User: The target is a bacterial DUF2249 domain-containing protein: MNQQTFRANIDVRSIRPQERHPLIFRTFYELEPGEALLLTNDHDPKPLYYQFQQEQGENFNWQYLEEGPEIWQVQISKLG

The starting nanobody, numbered sequentially like the target, is: QVQLQESGGGLVQAGGSLRLSCAGSGRTSERYADAWFRQAPGKEREFVSSILSRSGSRVYRDSVKGRFTIARDNAANAVYLQMNSLKPEDTAVYYCAAFLKSSSKFYWGQGTQVTVSS

Folding the sequences together gives this model.
């Protein structure tokens, strides 16, 4: 039972910049607590991390799975 | 690593109460959240309640709001679920879970059966 599965996989490299954050947050809102989404990007998505801190407070966890230089992947988990 | 052990399950009549306990090993400072999930036969596991480590904020599945209360006792390294006004649809195996900072995932207990008879 100690297995992480991704409910959603969002690769933003094919998504228009202005649509990226709204899609990611809508997807996160739709997760059940205990679920996670996988984010794939071509650079460190640090601005998104700060927005998650600001908007979600303690309700999320951010874990880098791949740290570039060409491919960045982050597990974003919903805690509550 | 954390090991979690649930207790307090059993058979109860509709309208009754049970208090589930979750005893854990490991330090509470390693946890971001503690939670209860449940799974009925043939159904997917579903979230019941969580309590967040920093704020102590509590989140509940809508169908249990007002009936269930989650609590954490940091000194005892324990988490509780007080279940009141139980209904047959609450019948399930209940799992406690803890989200650890170090591994960025939930760890799960073995489960305790709750059966609510009409």
């Amino acid at each position: 039972m100690n297995q992480q599965t991704f409910r959603a996989n969002i690769d933003v490299r094919s998504i228009r910049p202005q649509e990226r954050h709204p899609l990611i947050f809508r997807t996160f809102y739709e997760l059940e607590p205990g679920e996670a989404l996988l984010l794939t990007n071509d650079h460190d998505p640090k601005p998104l991390y700060y927005q998650f801190q600001q908007e979600q407070g303690e309700n999320f966890n951010w874990q880098y799975l791949e740290e570039g230089p060409e491919i960045w992947q982050v597990q974003i988990s919903k805690l509550g | 690593q954390v090991q979690l052990q649930e207790s307090g399950g059993g058979l109860v009549q509709a309208g009754g109460s049970l208090r589930l306990s979750c005893a854990g090993s490991g330090r509470t400072s390693e946890r971001y959240a503690d939670a209860w999930f449940r799974q009925a036969p043939g159904k997917e596991r579903e979230f019941v309640s969580s309590i967040l480590s920093r704020s102590g904020s509590r989140v509940y599945r809508d169908s249990v709001k007002g009936r269930f209360t989650i609590a954490r006792d940091n000194a005892a390294n324990a988490v509780y679920l007080q279940m009141n006004s139980l209904k047959p649809e609450d019948t399930a195996v209940y799992y406690c879970a803890a989200f650890l900072k170090s591994s960025s995932k939930f760890y799960w207990g073995q489960g305790t059966q709750v059966t609510v008879s009409s």

Advisor: Every structure and outcome here comes from a computed picture of the interface, with nothing measured in a lab.

User: Is there any binding benefit from S53L in the nanobody?

Advisor: None. It's a predicted liability. S53, in CDR2, only grazes the target's E58, and with leucine the nanobody has no reliable placement. A bulky, nonpolar side chain may fit poorly beside that acidic residue.

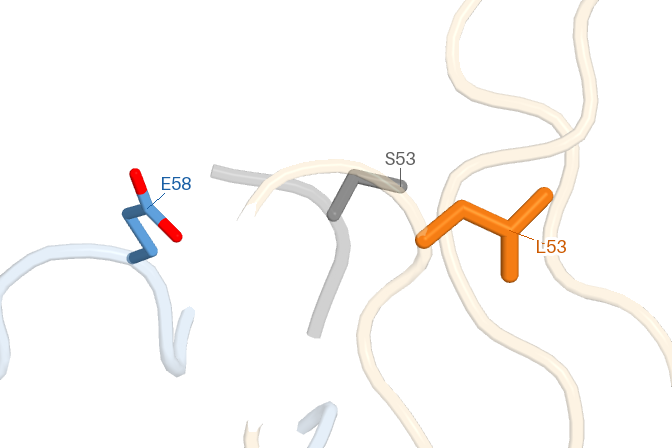
S53L near the target's E58, with the old side chain gray, the new one orange and target residues blue. Dashes in these pictures mark polar contacts in a single prediction; the description keeps to bonds found in a majority of the models.

User: Is R54Y an upgrade?

Advisor: No, more of a predicted sidegrade. In CDR2, R54 packs against the target's E58 and forms both a salt bridge and a backbone hydrogen bond with it. Tyrosine gives up only the salt bridge, suggesting that the charge pairing adds little.

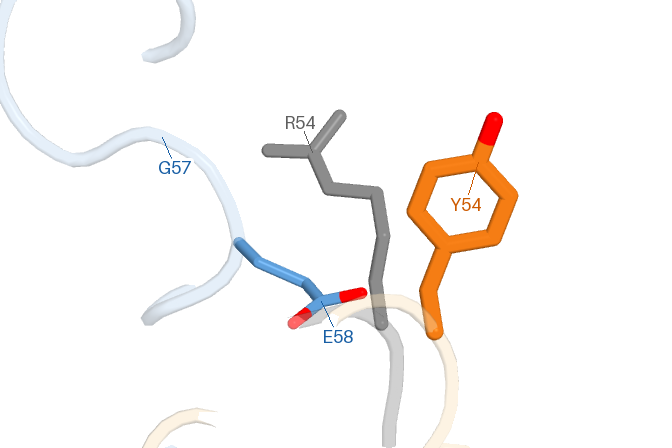
R54Y with the target's G57 and E58.

User: Suppose someone swapped in R54K. Would that be an upgrade for binding?

Advisor: No, it's expected to be a wash. Although positive, lysine also loses the salt bridge to the target's E58 while preserving the packing and backbone bond. R54 stays.

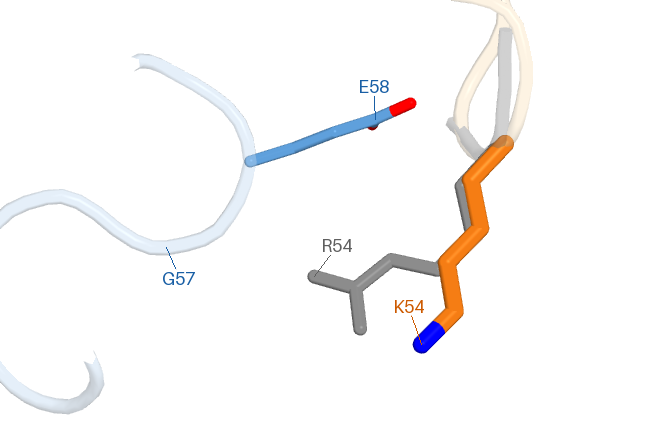
R54K beside the target's G57 and E58.

User: Is F99L likely to be harmful to binding?

Advisor: Yes, it's predicted to hurt. F99, in CDR3, rests against the target's N61, S77 and L79, whereas the leucine mutant finds no convincing pose. A broad, flat ring probably covers this patch better than a smaller, branched side chain.

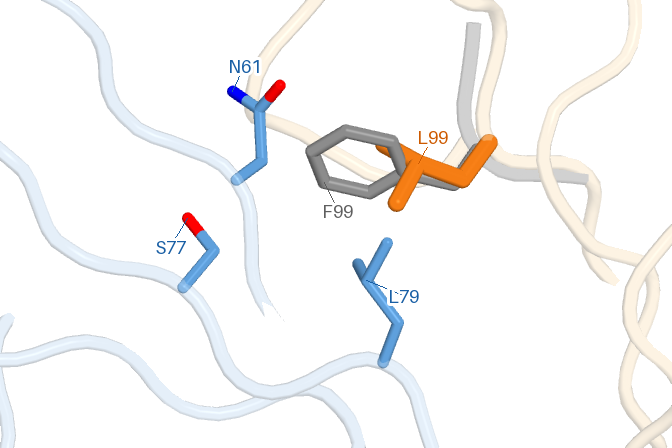
F99L laid onto the earlier design's pose, with the target's N61, S77 and L79.

User: Would you say the F106N mutant outperforms the best design so far?

Advisor: No, it underperforms in the predictions. F106, also in CDR3, lies against the target's G34, and asparagine leaves the binding mode uncertain. Glycine exposes backbone that a ring can lie across, and a small polar amide is presumably a poor substitute.

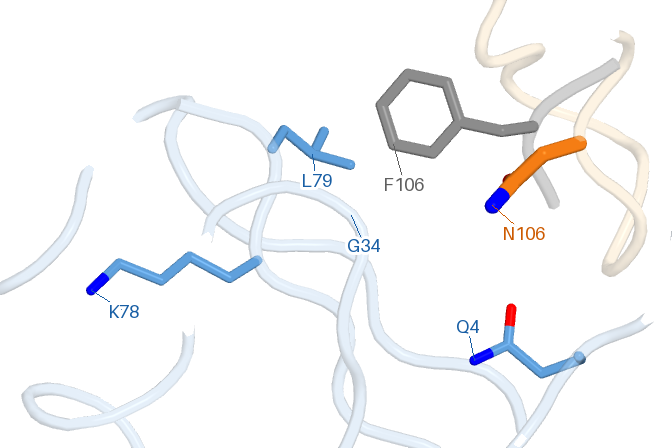
F106N laid onto the earlier design's pose, with the target's Q4, G34, K78 and L79.

User: Do Y32H and S104D together bring any binding benefit?

Advisor: None. The pair is a predicted liability. Y32 in CDR1 packs against the target's N61 and L79, while S104 in CDR3 hydrogen-bonds to its N61, Q63 and Q75. The mutant has no dependable pose. Either the smaller ring or the new negative charge could be responsible.

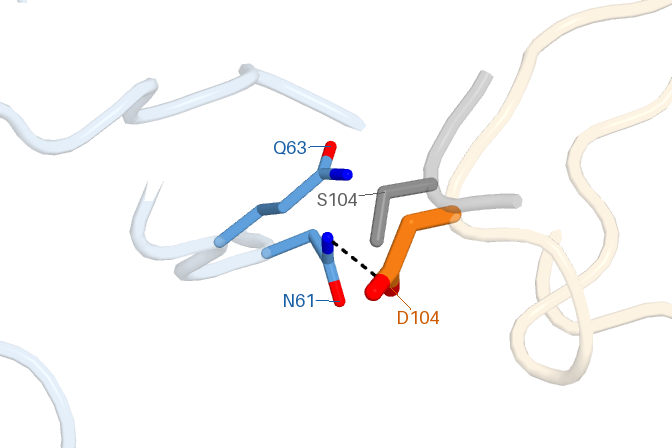
S104D with the target's N61 and Q63.

User: Is F106W an upgrade?

Advisor: Yes, a large predicted upgrade, and it becomes the best design so far. Like phenylalanine, tryptophan packs against the target's G34, and its wider ring may cover that surface more fully. Elsewhere, the nanobody's R61 gains a salt bridge to the target's E32, while R54 loses its bridge to E58 and S104 its hydrogen bond to Q63. These shifts alone don't explain so large a gain.

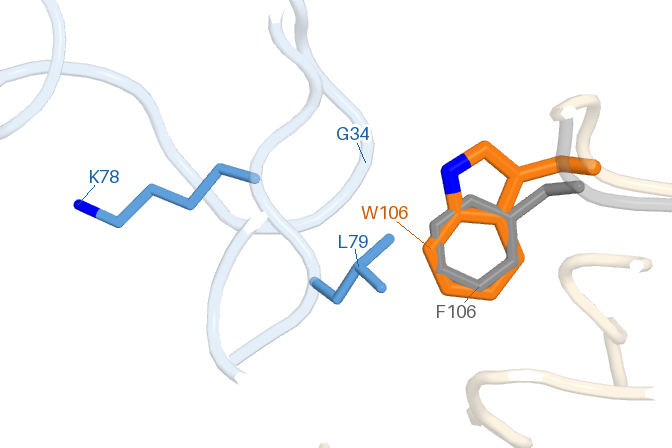
F106W with the target's G34, K78 and L79.

User: Suppose someone added S57R and K105L. Would that improve binding?

Advisor: Yes, it's a computed upgrade, and both carry forward. Neither original residue holds a steady contact. Now R57 in CDR2 reaches the target's N59 with a hydrogen bond, and L105 in CDR3 packs against its Q4. The nanobody's S104 also regains its bond to Q63. The interface seems to widen, though neither mutation can take the credit alone.

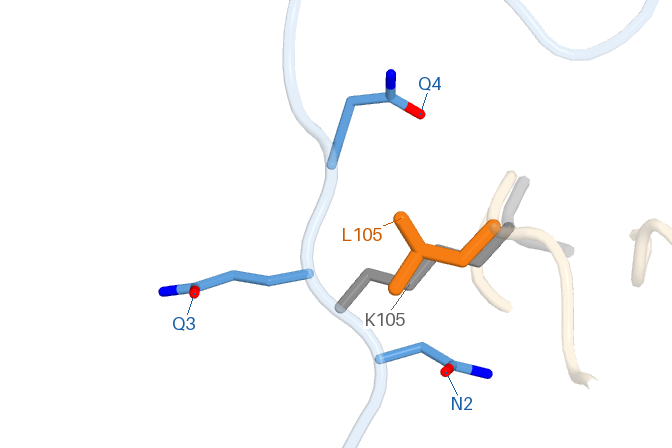
K105L with the target's N2, Q3 and Q4.

User: Are L52K and V59G together likely to harm binding?

Advisor: Yes, the predictions say so, and neither is kept. In CDR2, K52 retains leucine's packing against the target's E58 and L79, but G59 largely gives up valine's contact with its G80. The nanobody's K52 bonds to the G80 backbone, and its S50 switches there from the L79 backbone. Meanwhile, R54 and S55 lose their backbone bonds to E58, so the loop may sit less well.

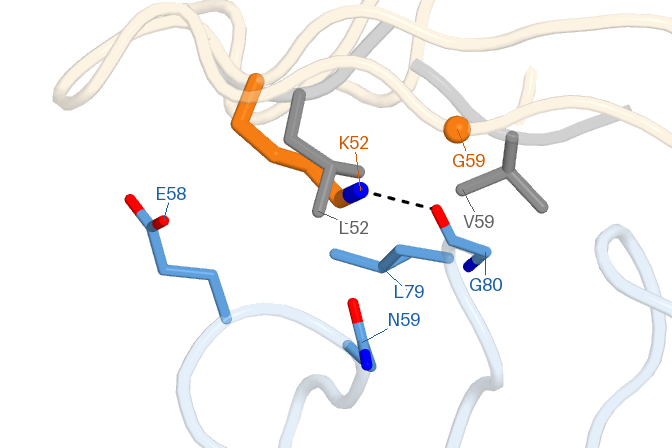
L52K and V59G with the target's E58, N59, L79 and G80.

User: Is it fair to say F99Y outperforms the best design so far?

Advisor: No, it's predicted to underperform. Tyrosine keeps the packing against the target's N61, S77 and L79 and adds hydrogen bonds to the first two, while the nanobody's R54 gains packing on E58. The contacts don't explain the decline, though burying a hydroxyl may cost more than its bonds repay.

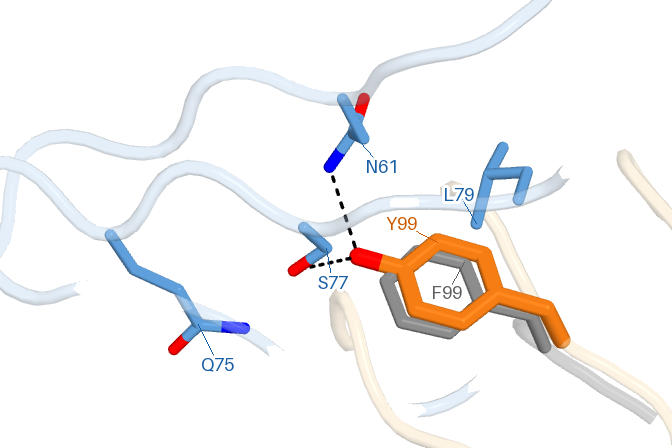
F99Y with the target's N61, Q75, S77 and L79.

User: Any binding benefit from W106H with Y107Q?

Advisor: None. They're a major predicted liability. In the best design so far, W106 covers the target's G34 and L79 and makes a backbone hydrogen bond to its N2, which Y107 also packs against. With smaller, more polar replacements, no credible pose emerges. Lost aromatic surface is a plausible cause, at either position or both.

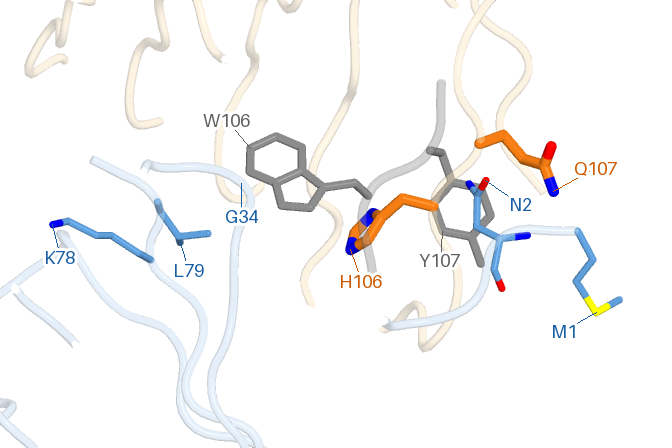
W106H and Y107Q laid onto the earlier design's pose, with the target's M1, N2, G34, K78 and L79.

User: Is going back with W106F an upgrade?

Advisor: No, a predicted downgrade, so W106 stays. Phenylalanine still touches the target's G34 and L79, but the backbone bond to its N2 disappears. The larger ring may both cover more surface and position CDR3 for that bond.

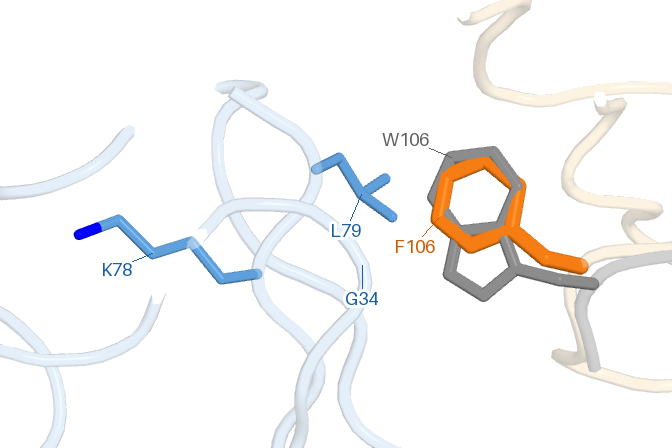
W106F with the target's G34, K78 and L79.

User: Suppose someone swapped in R54H and W106Y. Would that be an upgrade?

Advisor: No, a steep computed downgrade. H54 keeps the backbone bond to the target's E58 and adds packing there. Y106 holds on to G34 but loses L79 and N2, and the nanobody's S50 loses its bond to the L79 backbone. Given the earlier tolerance at position 54, losing tryptophan is the likelier cause, although this pair can't establish that.

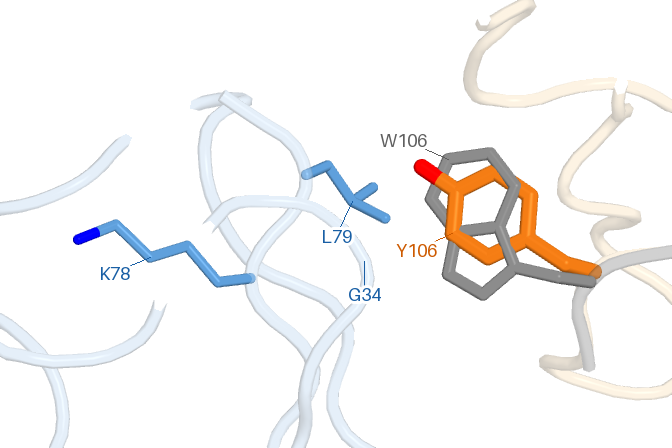
W106Y with the target's G34, K78 and L79.

User: Is Y32K likely to be harmful to binding?

Advisor: No, it's predicted to be beneficial, and it joins the best design so far. Tyrosine packs against the target's N61 and L79. Lysine keeps the L79 contact and hydrogen-bonds to N61. Its hydrocarbon stem and polar tip appear well matched to a leucine beside an amide.

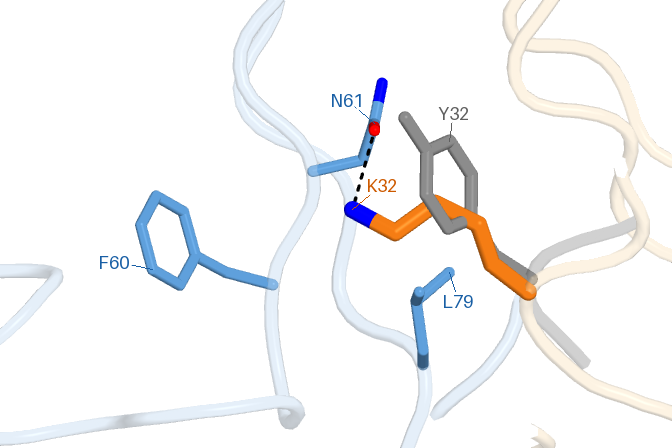
Y32K with the target's F60, N61 and L79.

User: Would you say S103T outperforms the best design so far?

Advisor: No, predicted performance is on par, and S103 stays. Neither residue makes lasting contact with the target from this CDR3 position, so the extra methyl group probably has nothing to engage.

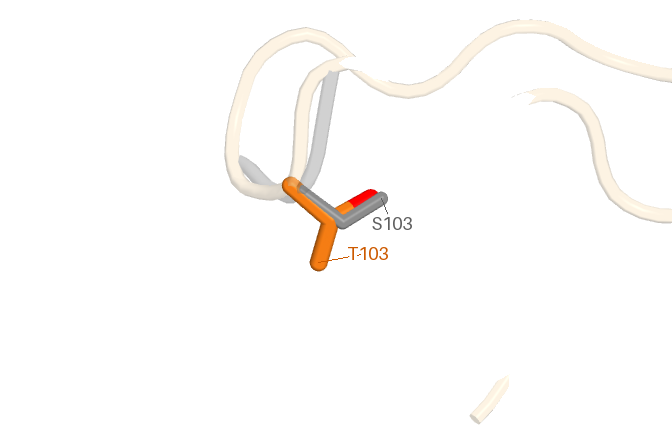
S103T, with no target residue close enough to be drawn.

User: Is there any binding benefit from A33V?

Advisor: None. It's a severe predicted liability. A33 in CDR1 just brushes the target's L79. Valine packs against it, but the nanobody's S50 loses its hydrogen bond to the L79 backbone. The added bulk may nudge this target segment out of place.

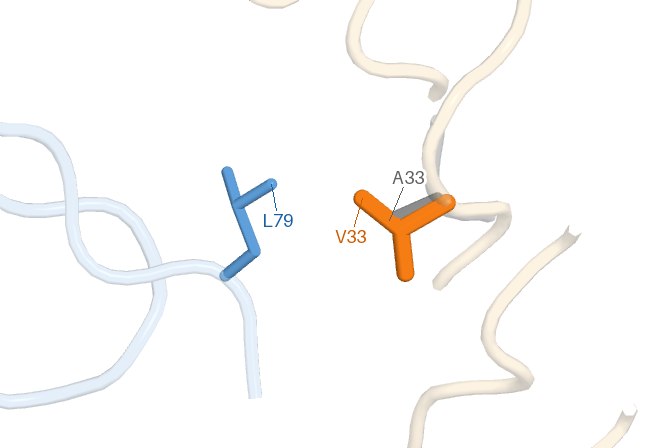
A33V with the target's L79.

User: Is R31I with L52F an upgrade?

Advisor: No, more of a modelled sidegrade, and neither is kept. Position 31 in CDR1 has no steady target contact either way. F52 adds the target's N59 to leucine's contacts with E58 and L79, and the nanobody's K32 gains a bond to the F60 backbone. However, its S53, R54 and S55 all lose backbone bonds to E58, so gains and losses may cancel.

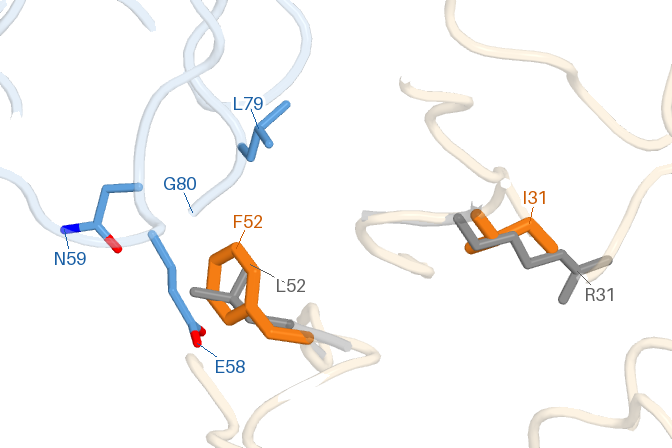
L52F and R31I with the target's E58, N59, L79 and G80.

User: Suppose someone swapped in L105Y. Would that help binding?

Advisor: No, it's a large predicted downgrade. Both side chains pack against the target's Q4, so the contacts leave the drop unexplained. The longer, rigid ring may be harder to accommodate there.

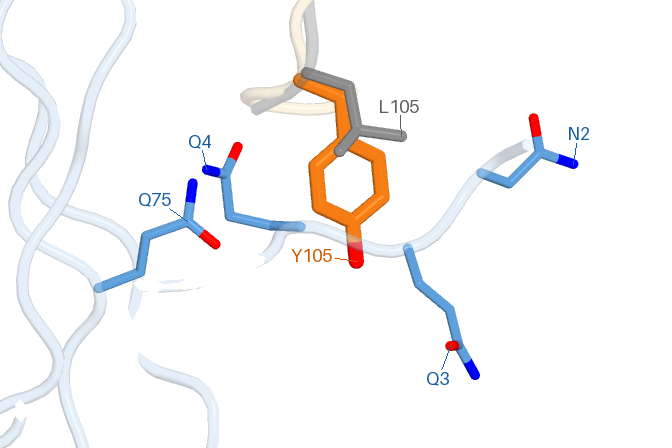
L105Y with the target's N2, Q3, Q4 and Q75.

User: Which design comes out best overall?

Advisor: The one carrying Y32K, S57R, K105L and F106W, which has a confidently modelled interface and is predicted to bind far better than the start: QVQLQESGGGLVQAGGSLRLSCAGSGRTSERKADAWFRQAPGKEREFVSSILSRSGRRVYRDSVKGRFTIARDNAANAVYLQMNSLKPEDTAVYYCAAFLKSSSLWYWGQGTQVTVSS

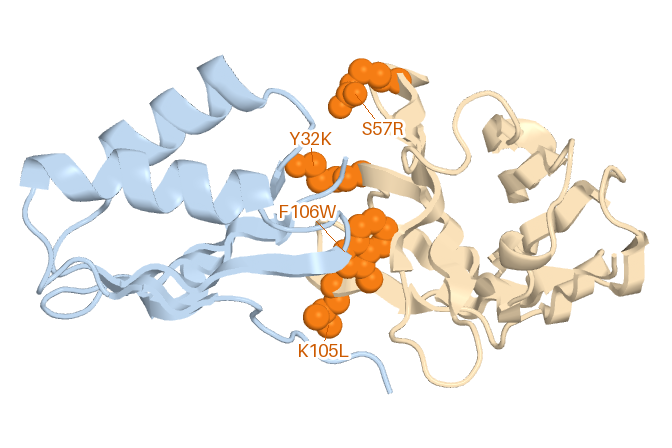
The final complex, with the target pale blue, the nanobody pale orange and side chains that differ from the start as orange spheres.

User: What does this target want from a binder?

Advisor: The predictions favor close packing around the target's L79 and G34. On the nanobody, that means tryptophan at 106, phenylalanine at 99 and lysine at 32, which also bonds to the target's N61. Framework residues F37 and F47 cover the target's P33.

Hydrogen bonds surround this packing. The nanobody's S50 holds the target's L79 backbone, the backbone of residues 53 to 55 holds E58, and S104 engages N61, Q63 and Q75. R57 and L105, favored as a pair, extend the interface to the target's N59 and Q4. Positions 54 and 103 tolerate the single mutations tried.

The predictions argue against smaller side chains at 106, leucine or tyrosine at 99, added bulk at 33 or 53, and tyrosine at 105. An extra contact is no guarantee of better predicted binding, especially when it displaces existing backbone bonds.